# Nanobody variants against methylated-DNA--[protein]-cysteine S-methyltransferase

The target, methylated-DNA--[protein]-cysteine S-methyltransferase: MANEIVYGFAETPFGTIIVARTIDGICDLQFLGWNRMEVIHELASHWGVYTPTTQNDLMADTVKRVIFDEYDHPLKLDLQGTDFQKKVWSELLKVKKGETLSYQELAERIDQPKAVRAVASAVAENRIAMLVPCHRIIHKDGTTGEYHWGRELKKQLLEWEKKTVDNA

The starting nanobody, numbered sequentially along its chain: QLQLVESGGGLVQAGGSMRLSCAASGFTYYYTIGWHRQAPGKQRELVAKILDGLTRYDDSVKGRFTISRDNTKNTVYLQMNSLKVEDTAVYYCAAEEAVLLETSTYWGQGTQVTVSS

Computed backbone of the complex, before any changes:
């Protein structure tokens, strides 16, 4: 049976996000950026086996407030991917705001120290920005590296997170 | 205060209809709320659940049962049509509290549904 999905839009300090949720939790969160319609079309294509889609911006705003406005509210994640991808993403959840890891360190934490390239691929394939904090994974030399939603955005997010933790 | 209170159970003839209610005090629209049932000698099993307009049904009840939620009353309903003797069970309202990947479940007291032939 096809599953249903809900999506919505919210404004953040870093631009508009689209959030998608199944009955099992948040499954997609993307910054729209310059190419809004391309992101929306890709999301619709990716989740196209889920029907019908329902727009709910209140849901998206709640998620935004938890991420950016210190709103204390439970959020559930629906991680959809291979067993290896979910292992990587689950380990990402342990990397706290204001902290970073290298790709090598992440590979070591999942007991796969020789799989750094596969780990980097799984990090890049994350669909749930911020809540699965792939932006917190950087290169061993300290350089920021690539980010699905843009290298400059990754840098801005890391800087914002550090300021937030330092001021707390 | 978090509280789940079921009502609406009872005796009904096969082919009949019944509506269960679950007053879900303190559970916001972000909690998954659903109905589970436990027949004599069997394990408790999901019947239907709802979150933010999204629903999931056990295959045995699909097309016969409808779950719905009134967010203004914070009440979840299970409309049961074309009831069968096999639907006889204690029906429990349940709410899932989830933080990212960790889930725990709150349970109501249950309400008996008996379907007679």
């Amino acid at each position: 049976m096809a599953n249903e999905i809900v999506y919505g839009f919210a404004e953040t300090p870093f631009g508009t996000i689209i959030v998608a949720r199944t009955i099992d939790g948040i499954c997609d969160l993307q910054f729209l950026g310059w190419n809004r319609m391309e992101v929306i079309h890709e999301l619709a294509s990716h989740w196209g086996v889920y029907t019908p889609t329902t727009q709910n911006d209140l849901m998206a705003d709640t998620v935004k407030r938890v991420i950016f406005d210190e709103y204390d509210h439970p959020l559930k994640l629906d991680l959809q991917g291979t067993d290896f991808q979910k292992k990587v993403w689950s380990e990402l959840l342990k990397v706290k705001k204001g902290e970073t890891l290298s790709y090598q360190e992440l590979a070591e934490r999942i007991d796969q120290p020789k799989a750094v390239r596969a780990v980097a691929s799984a990090v890049a394939e994350n669909r749930i920005a911020m809540l699965v904090p792939c932006h917190r994974i950087i290169h061993k030399d300290g350089t920021t590296g690539e980010y699905h939603w843009g290298r400059e955005l990754k840098k801005q997010l890391l800087e914002w997170e550090k300021k937030t933790v330092d001021n707390a | 205060q978090l509280q789940l209170v079921e009502s609406g159970g009872g005796l009904v003839q096969a082919g009949g209809s019944m509506r269960l209610s679950c007053a879900a005090s303190g559970f916001t629209y972000y909690y998954t709320i659903g109905w589970h049932r436990q027949a004599p000698g069997k394990q408790r099993e999901l019947v239907a659940k709802i979150l933010d307009g999204l629903t999931r049904y056990d295959d045995s009840v699909k097309g016969r049962f409808t779950i719905s939620r009134d967010n203004t009353k914070n009440t979840v309903y299970l409309q049961m049509n074309s009831l069968k003797v096999e639907d006889t069970a204690v029906y429990y309202c349940a709410a899932e509290e989830a933080v990212l990947l960790e889930t725990s479940t709150y349970w109501g007291q249950g309400t008996q549904v008996t379907v007679s032939s």

All structures and effects on binding described here are computed predictions, not laboratory measurements.

## CDR1, CDR3 and the target loops

The first mutant is Y29->G + A98->G. Binder Y29, in CDR1, rests on target L58, and binder A98, in CDR3, on target K76. With these edits, the predicted association improves greatly, and this mutant becomes the current lead.

G29 has no stable partner, and G98 only grazes target P74, L75 and K76. Binder T32 now reaches target I23, and binder V99 reaches target P74, while contacts with target R21, N56 and M59 are lost. The glycines may let the loops settle differently, but neither can be credited alone.

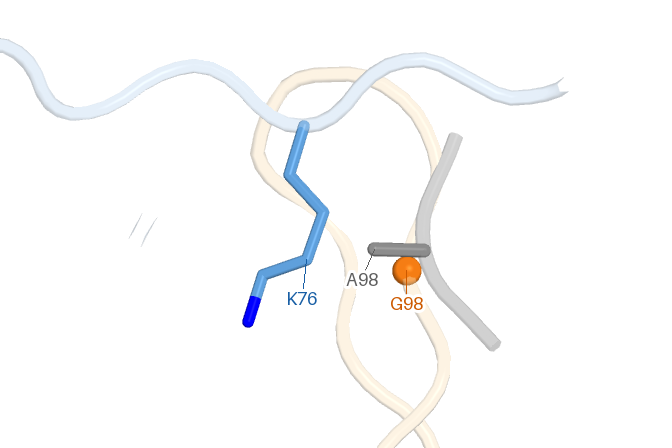
A98->G beside target K76, with the old side chain gray, the new one orange and target residues blue. Each close-up shows one of several predicted models, with close polar atoms joined by dashes; a bond that most other predictions lack is treated as absent in the text.

Next comes K49->I + L100->Y. Binder K49, in CDR2, touches target I23 and forms a salt bridge with target D24. Binder L100, in CDR3, lies against target L77 and pairs its backbone with target L75 and L77. In this variant, the modelled bond with the target is much weaker than in the current lead.

Y100 keeps the pairing and adds packing against target L75, L93 and L131. I49 still touches target I23 but has no charge to offer, and the lost salt bridge may outweigh the added packing.

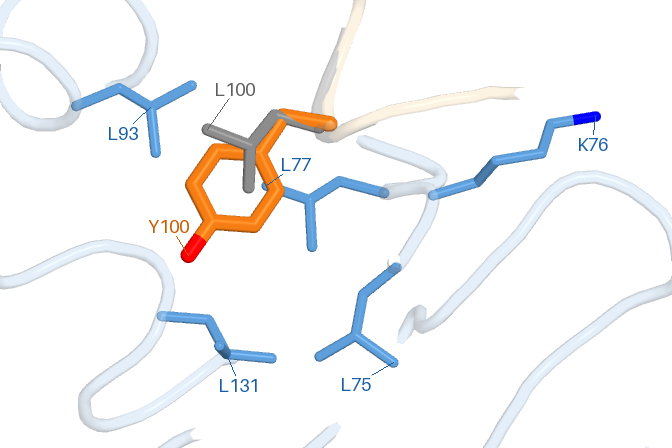
L100->Y among target L75, K76, L77, L93 and L131.

## CDR2 and the surface around target I23

In L54->D + E96->Y, the original CDR2 leucine nestles among target E4, I5, V6, T22 and I23, while the CDR3 glutamate brushes target K76. If you make these edits, predicted binding drops sharply. No reliable pose emerges, though burying a charge in that largely nonpolar patch is plausibly costly.

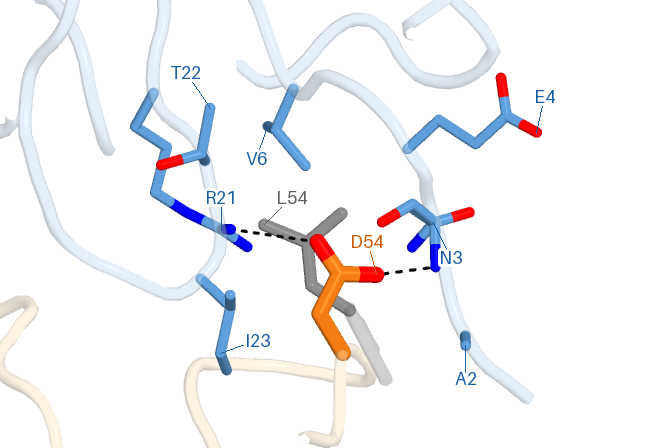
L54->D with nearby target residues, including E4, V6, T22 and I23.

K49->H + R56->Y replaces the CDR2 residues that form salt bridges with target D24. Both also touch target I23, and R56 hydrogen-bonds to target N3. With this pair, the computed association deteriorates severely. The binder cannot be placed with confidence, perhaps because neither replacement is reliably positive.

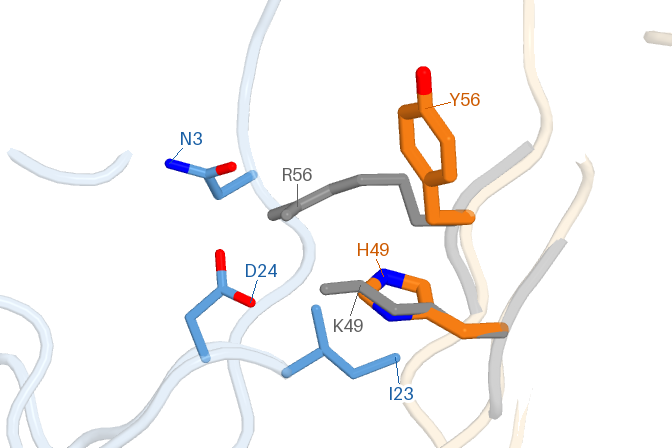
K49->H + R56->Y laid onto the earlier design's pose, near target N3, I23 and D24.

T32->S + L100->G trims a CDR1 side chain lying on target I23 and a CDR3 side chain lying on target L77. Here the bond is predicted to be about as strong as in the current lead, which is retained. S32 scarcely reaches target I23, but G100 preserves the backbone hydrogen bonds to target L75 and L77. Position 100 therefore seems to work mainly through its backbone.

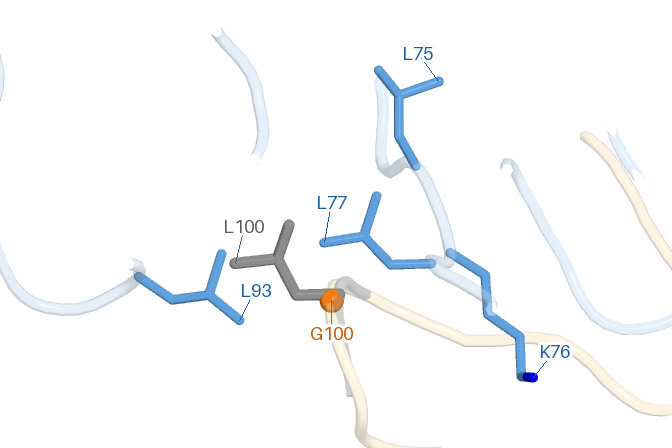
L100->G beside target L75, K76, L77 and L93.

Consider L54->Q + R56->Q, which replaces the leucine in the target's V6 and I23 patch and the arginine paired with target D24. Make these edits, and expected binding goes down. Q54 hydrogen-bonds to the backbone of target E4 and R21 but packs less widely, and Q56 keeps only target I23. The new hydrogen bonds apparently do not repay the lost packing and charge.

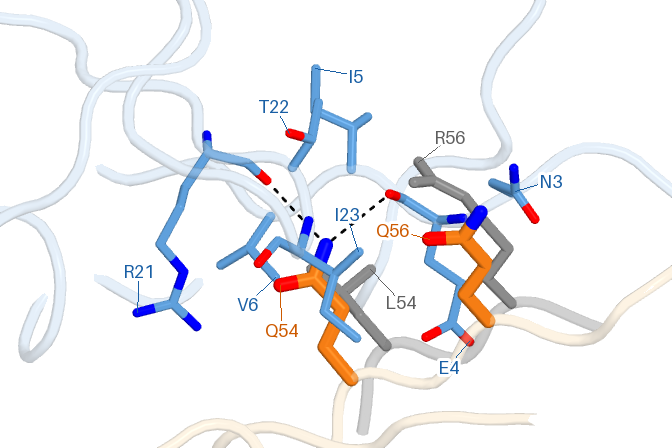
L54->Q + R56->Q with target N3 to V6 and R21 to I23.

D52->N + R56->F also alters CDR2, where D52 has no lasting contact and R56 engages target N3, I23 and D24. With these edits, the modelled association worsens greatly. The binder docks differently, with N52 skimming target V66 and F56 finding no steady partner. This suggests that the arginine helps fix the orientation.

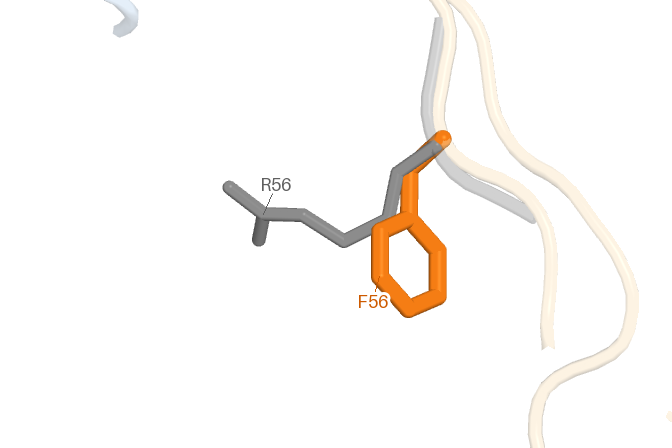
R56->F, with the old binder laid onto the new pose and no target residue close enough to draw.

## CDR3 and the target stretch from P74 to L93

In L51->I + G98->Q, the old CDR2 leucine touches target I23, and the glycine sits lightly against target P74 to K76. This variant's predicted bond is far weaker than the current lead's. There is no trustworthy pose to explain why, although glutamine might crowd the target loop.

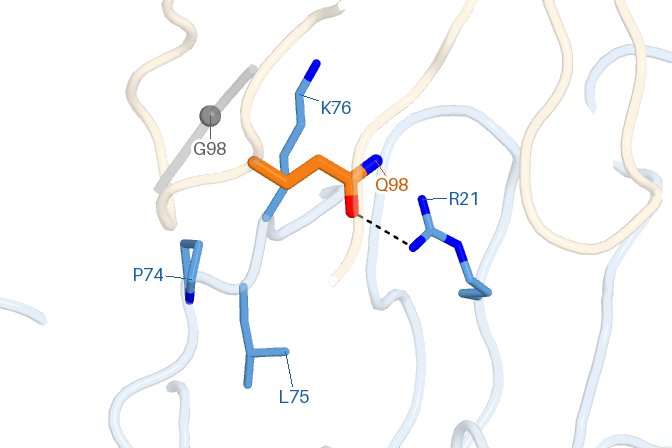
G98->Q near target R21, P74, L75 and K76.

L100->Y + L101->R changes neighboring CDR3 leucines, the first against target L77 and the second against target L79, S90 and L93. If you make both edits, computed binding falls steeply. The binder's placement becomes uncertain. A charged arginine probably suits those target leucines poorly, but the tyrosine may contribute too.

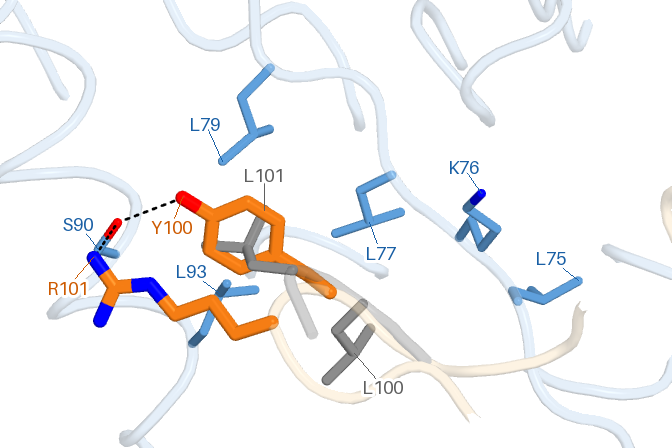
L100->Y + L101->R with target L75 to L77, L79, S90 and L93.

L54->F + L101->F puts aromatic rings where leucines meet the target patches around V6 and L93, respectively. With these rings, the predicted association deteriorates badly, and no dependable pose remains. Both positions stay hydrophobic, so size or shape is the likelier problem.

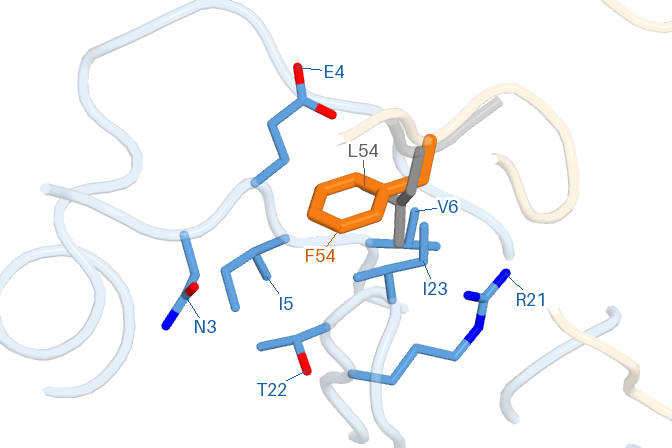
L54->F laid onto the earlier design's pose, among target N3 to V6 and R21 to I23.

I50->V + G98->L alters residues with only glancing contacts, I50 in CDR2 with target I23 and G98 with target P74 to K76. In this mutant, the modelled bond is much weaker than in the current lead. The geometry is unresolved, but a larger residue at binder position 98 again accompanies a large loss, suggesting limited room.

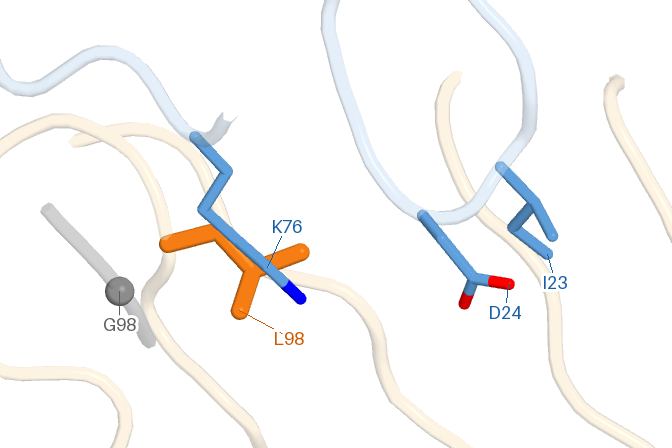
G98->L laid onto the earlier design's pose, near target I23, D24 and K76.

Now take Y30->Q + L101->I. Binder Y30, in CDR1, hydrogen-bonds to target R21 and leans on target H73, while L101 meets target L79, S90 and L93. Make these edits, and predicted binding stays roughly put, so the current lead stands. I101 keeps the same partners, Q30 hardly touches target R21, and binder V99 leaves target P74. The tyrosine seems dispensable in this pose.

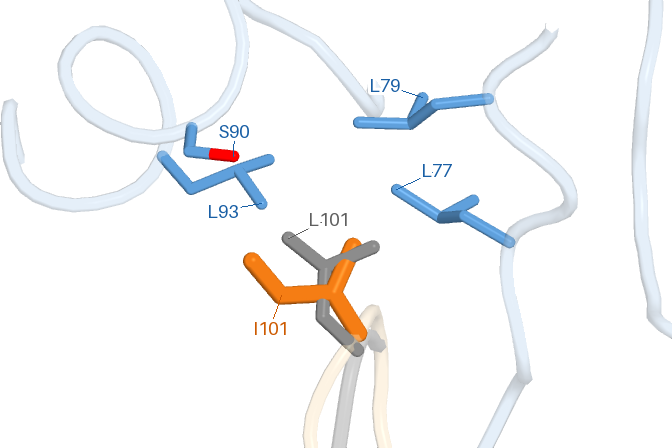
L101->I against target L77, L79, S90 and L93.

## The binder loops and the target face around R21

G53->S + G98->A replaces a CDR2 glycine that grazes target E4 and the CDR3 glycine beside target P74 to K76. With these edits, the computed association improves, and this mutant becomes the current lead.

The pose shifts. S53 hydrogen-bonds to target T54, and the A98 backbone to target R21. Binder Y30 moves from target H73 to target N56 and M59, while binder K49 loses its salt bridge. The new hydrogen bonds may favor this arrangement, although the edits are not tested separately.

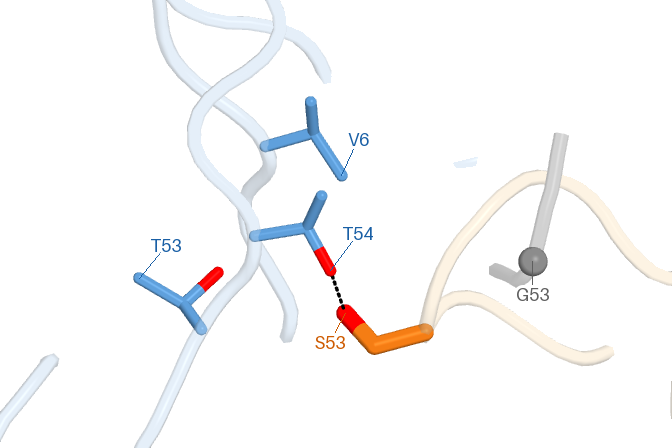
G53->S beside target V6, T53 and T54.

L54->F + L101->V is built on that lead. Binder L54 still occupies the patch around target V6, but L101 now lies along target P74 to K76, its backbone bonded to target H73 and P74. The variant's expected bond is far weaker than the current lead's. No convincing pose results. Phenylalanine may again be too bulky at position 54, though valine could share the blame.

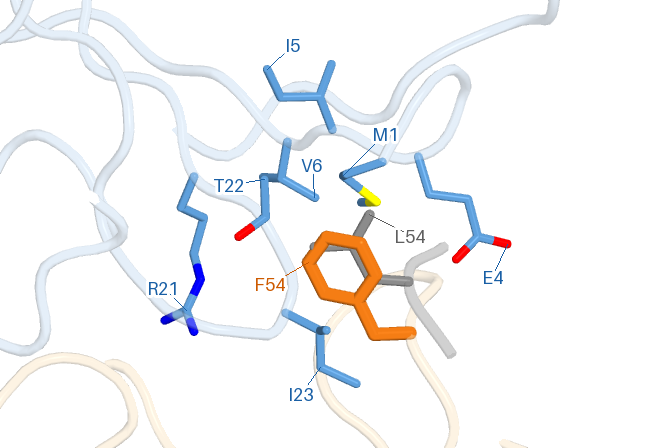
L54->F among target M1, E4 to V6 and R21 to I23.

In Y30->F + A98->G, the old tyrosine contacts target N56 and M59, and the alanine's backbone bonds to target R21. If you make these edits, predicted binding goes down. The pose shifts again, setting F30 against target R21, M59, T62, H73 and L75. Binder K49 regains its salt bridge, but the hydrogen bonds from binder positions 53 and 98 disappear, which may explain the decline.

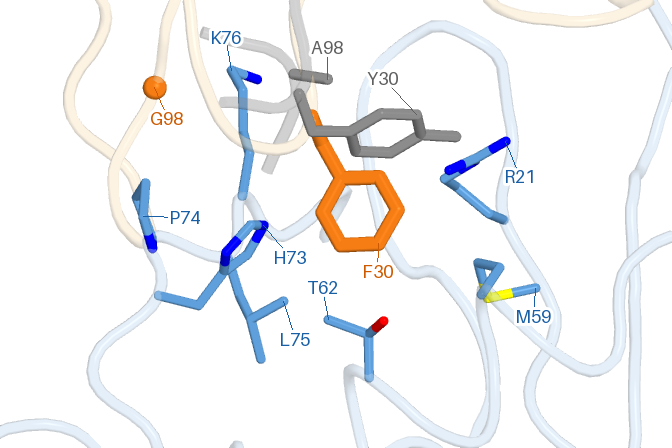
Y30->F + A98->G, with the old binder laid onto the new pose, near target R21, M59, T62 and H73 to K76.

V99->I + E102->D makes conservative changes in CDR3. V99 touches target helix residues M59 and T62 and pairs its backbone with target K76, while E102 brushes target H73. With these edits, the modelled association improves, and both are kept. I99 retains those contacts and also reaches target L75, whereas D102 only grazes target P74. Fuller hydrophobic packing is a plausible cause, but it is not isolated.

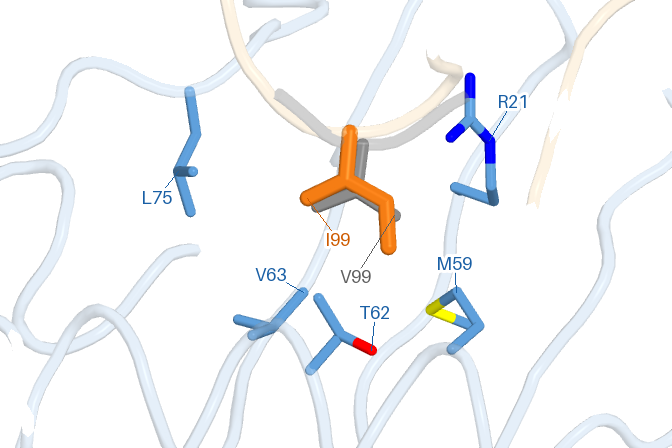
V99->I among target R21, M59, T62, V63 and L75.

## The interface as a whole

The best design overall carries Y29->G + G53->S + V99->I + E102->D and is predicted to bind far better than the start: QLQLVESGGGLVQAGGSMRLSCAASGFTGYYTIGWHRQAPGKQRELVAKILDSLTRYDDSVKGRFTISRDNTKNTVYLQMNSLKVEDTAVYYCAAEEAILLDTSTYWGQGTQVTVSS

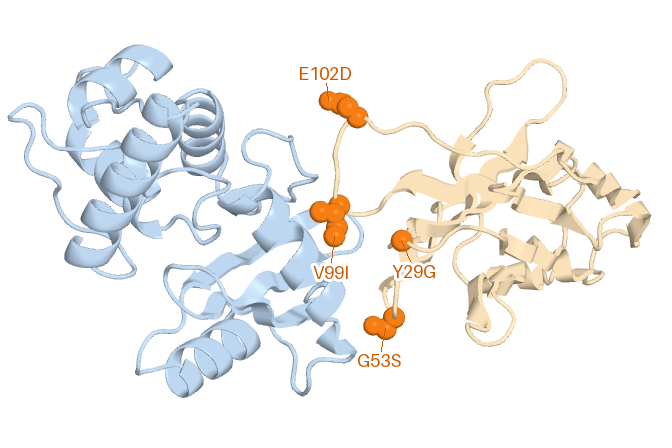
The final complex, with the target pale blue, the binder pale orange and side chains that differ from the start as orange spheres.

In CDR2, the predictions favor leucine at position 54 for the patch around target V6 and I23, and positive side chains at 49 and 56, both paired with target D24 in the final design. Short polar residues at binder positions 52 and 53 supply hydrogen bonds to target N56 and T54. In CDR1, Y30 covers target R21, N56 and M59.

In CDR3, the predictions favor a small residue at 98, isoleucine at 99 against target M59, T62 and L75, and a leucine-sized aliphatic residue at 101. The loop pairs its backbone with target P74 and K76, and binder E96 adds a salt bridge to the latter.

They disfavor polar or aromatic residues at binder position 54, loss of charge at 49 or 56, bulk at 98, tyrosine at 100, and arginine, phenylalanine or valine at 101. Each of these warnings rests on paired edits, so those that recur across mutants deserve the most weight.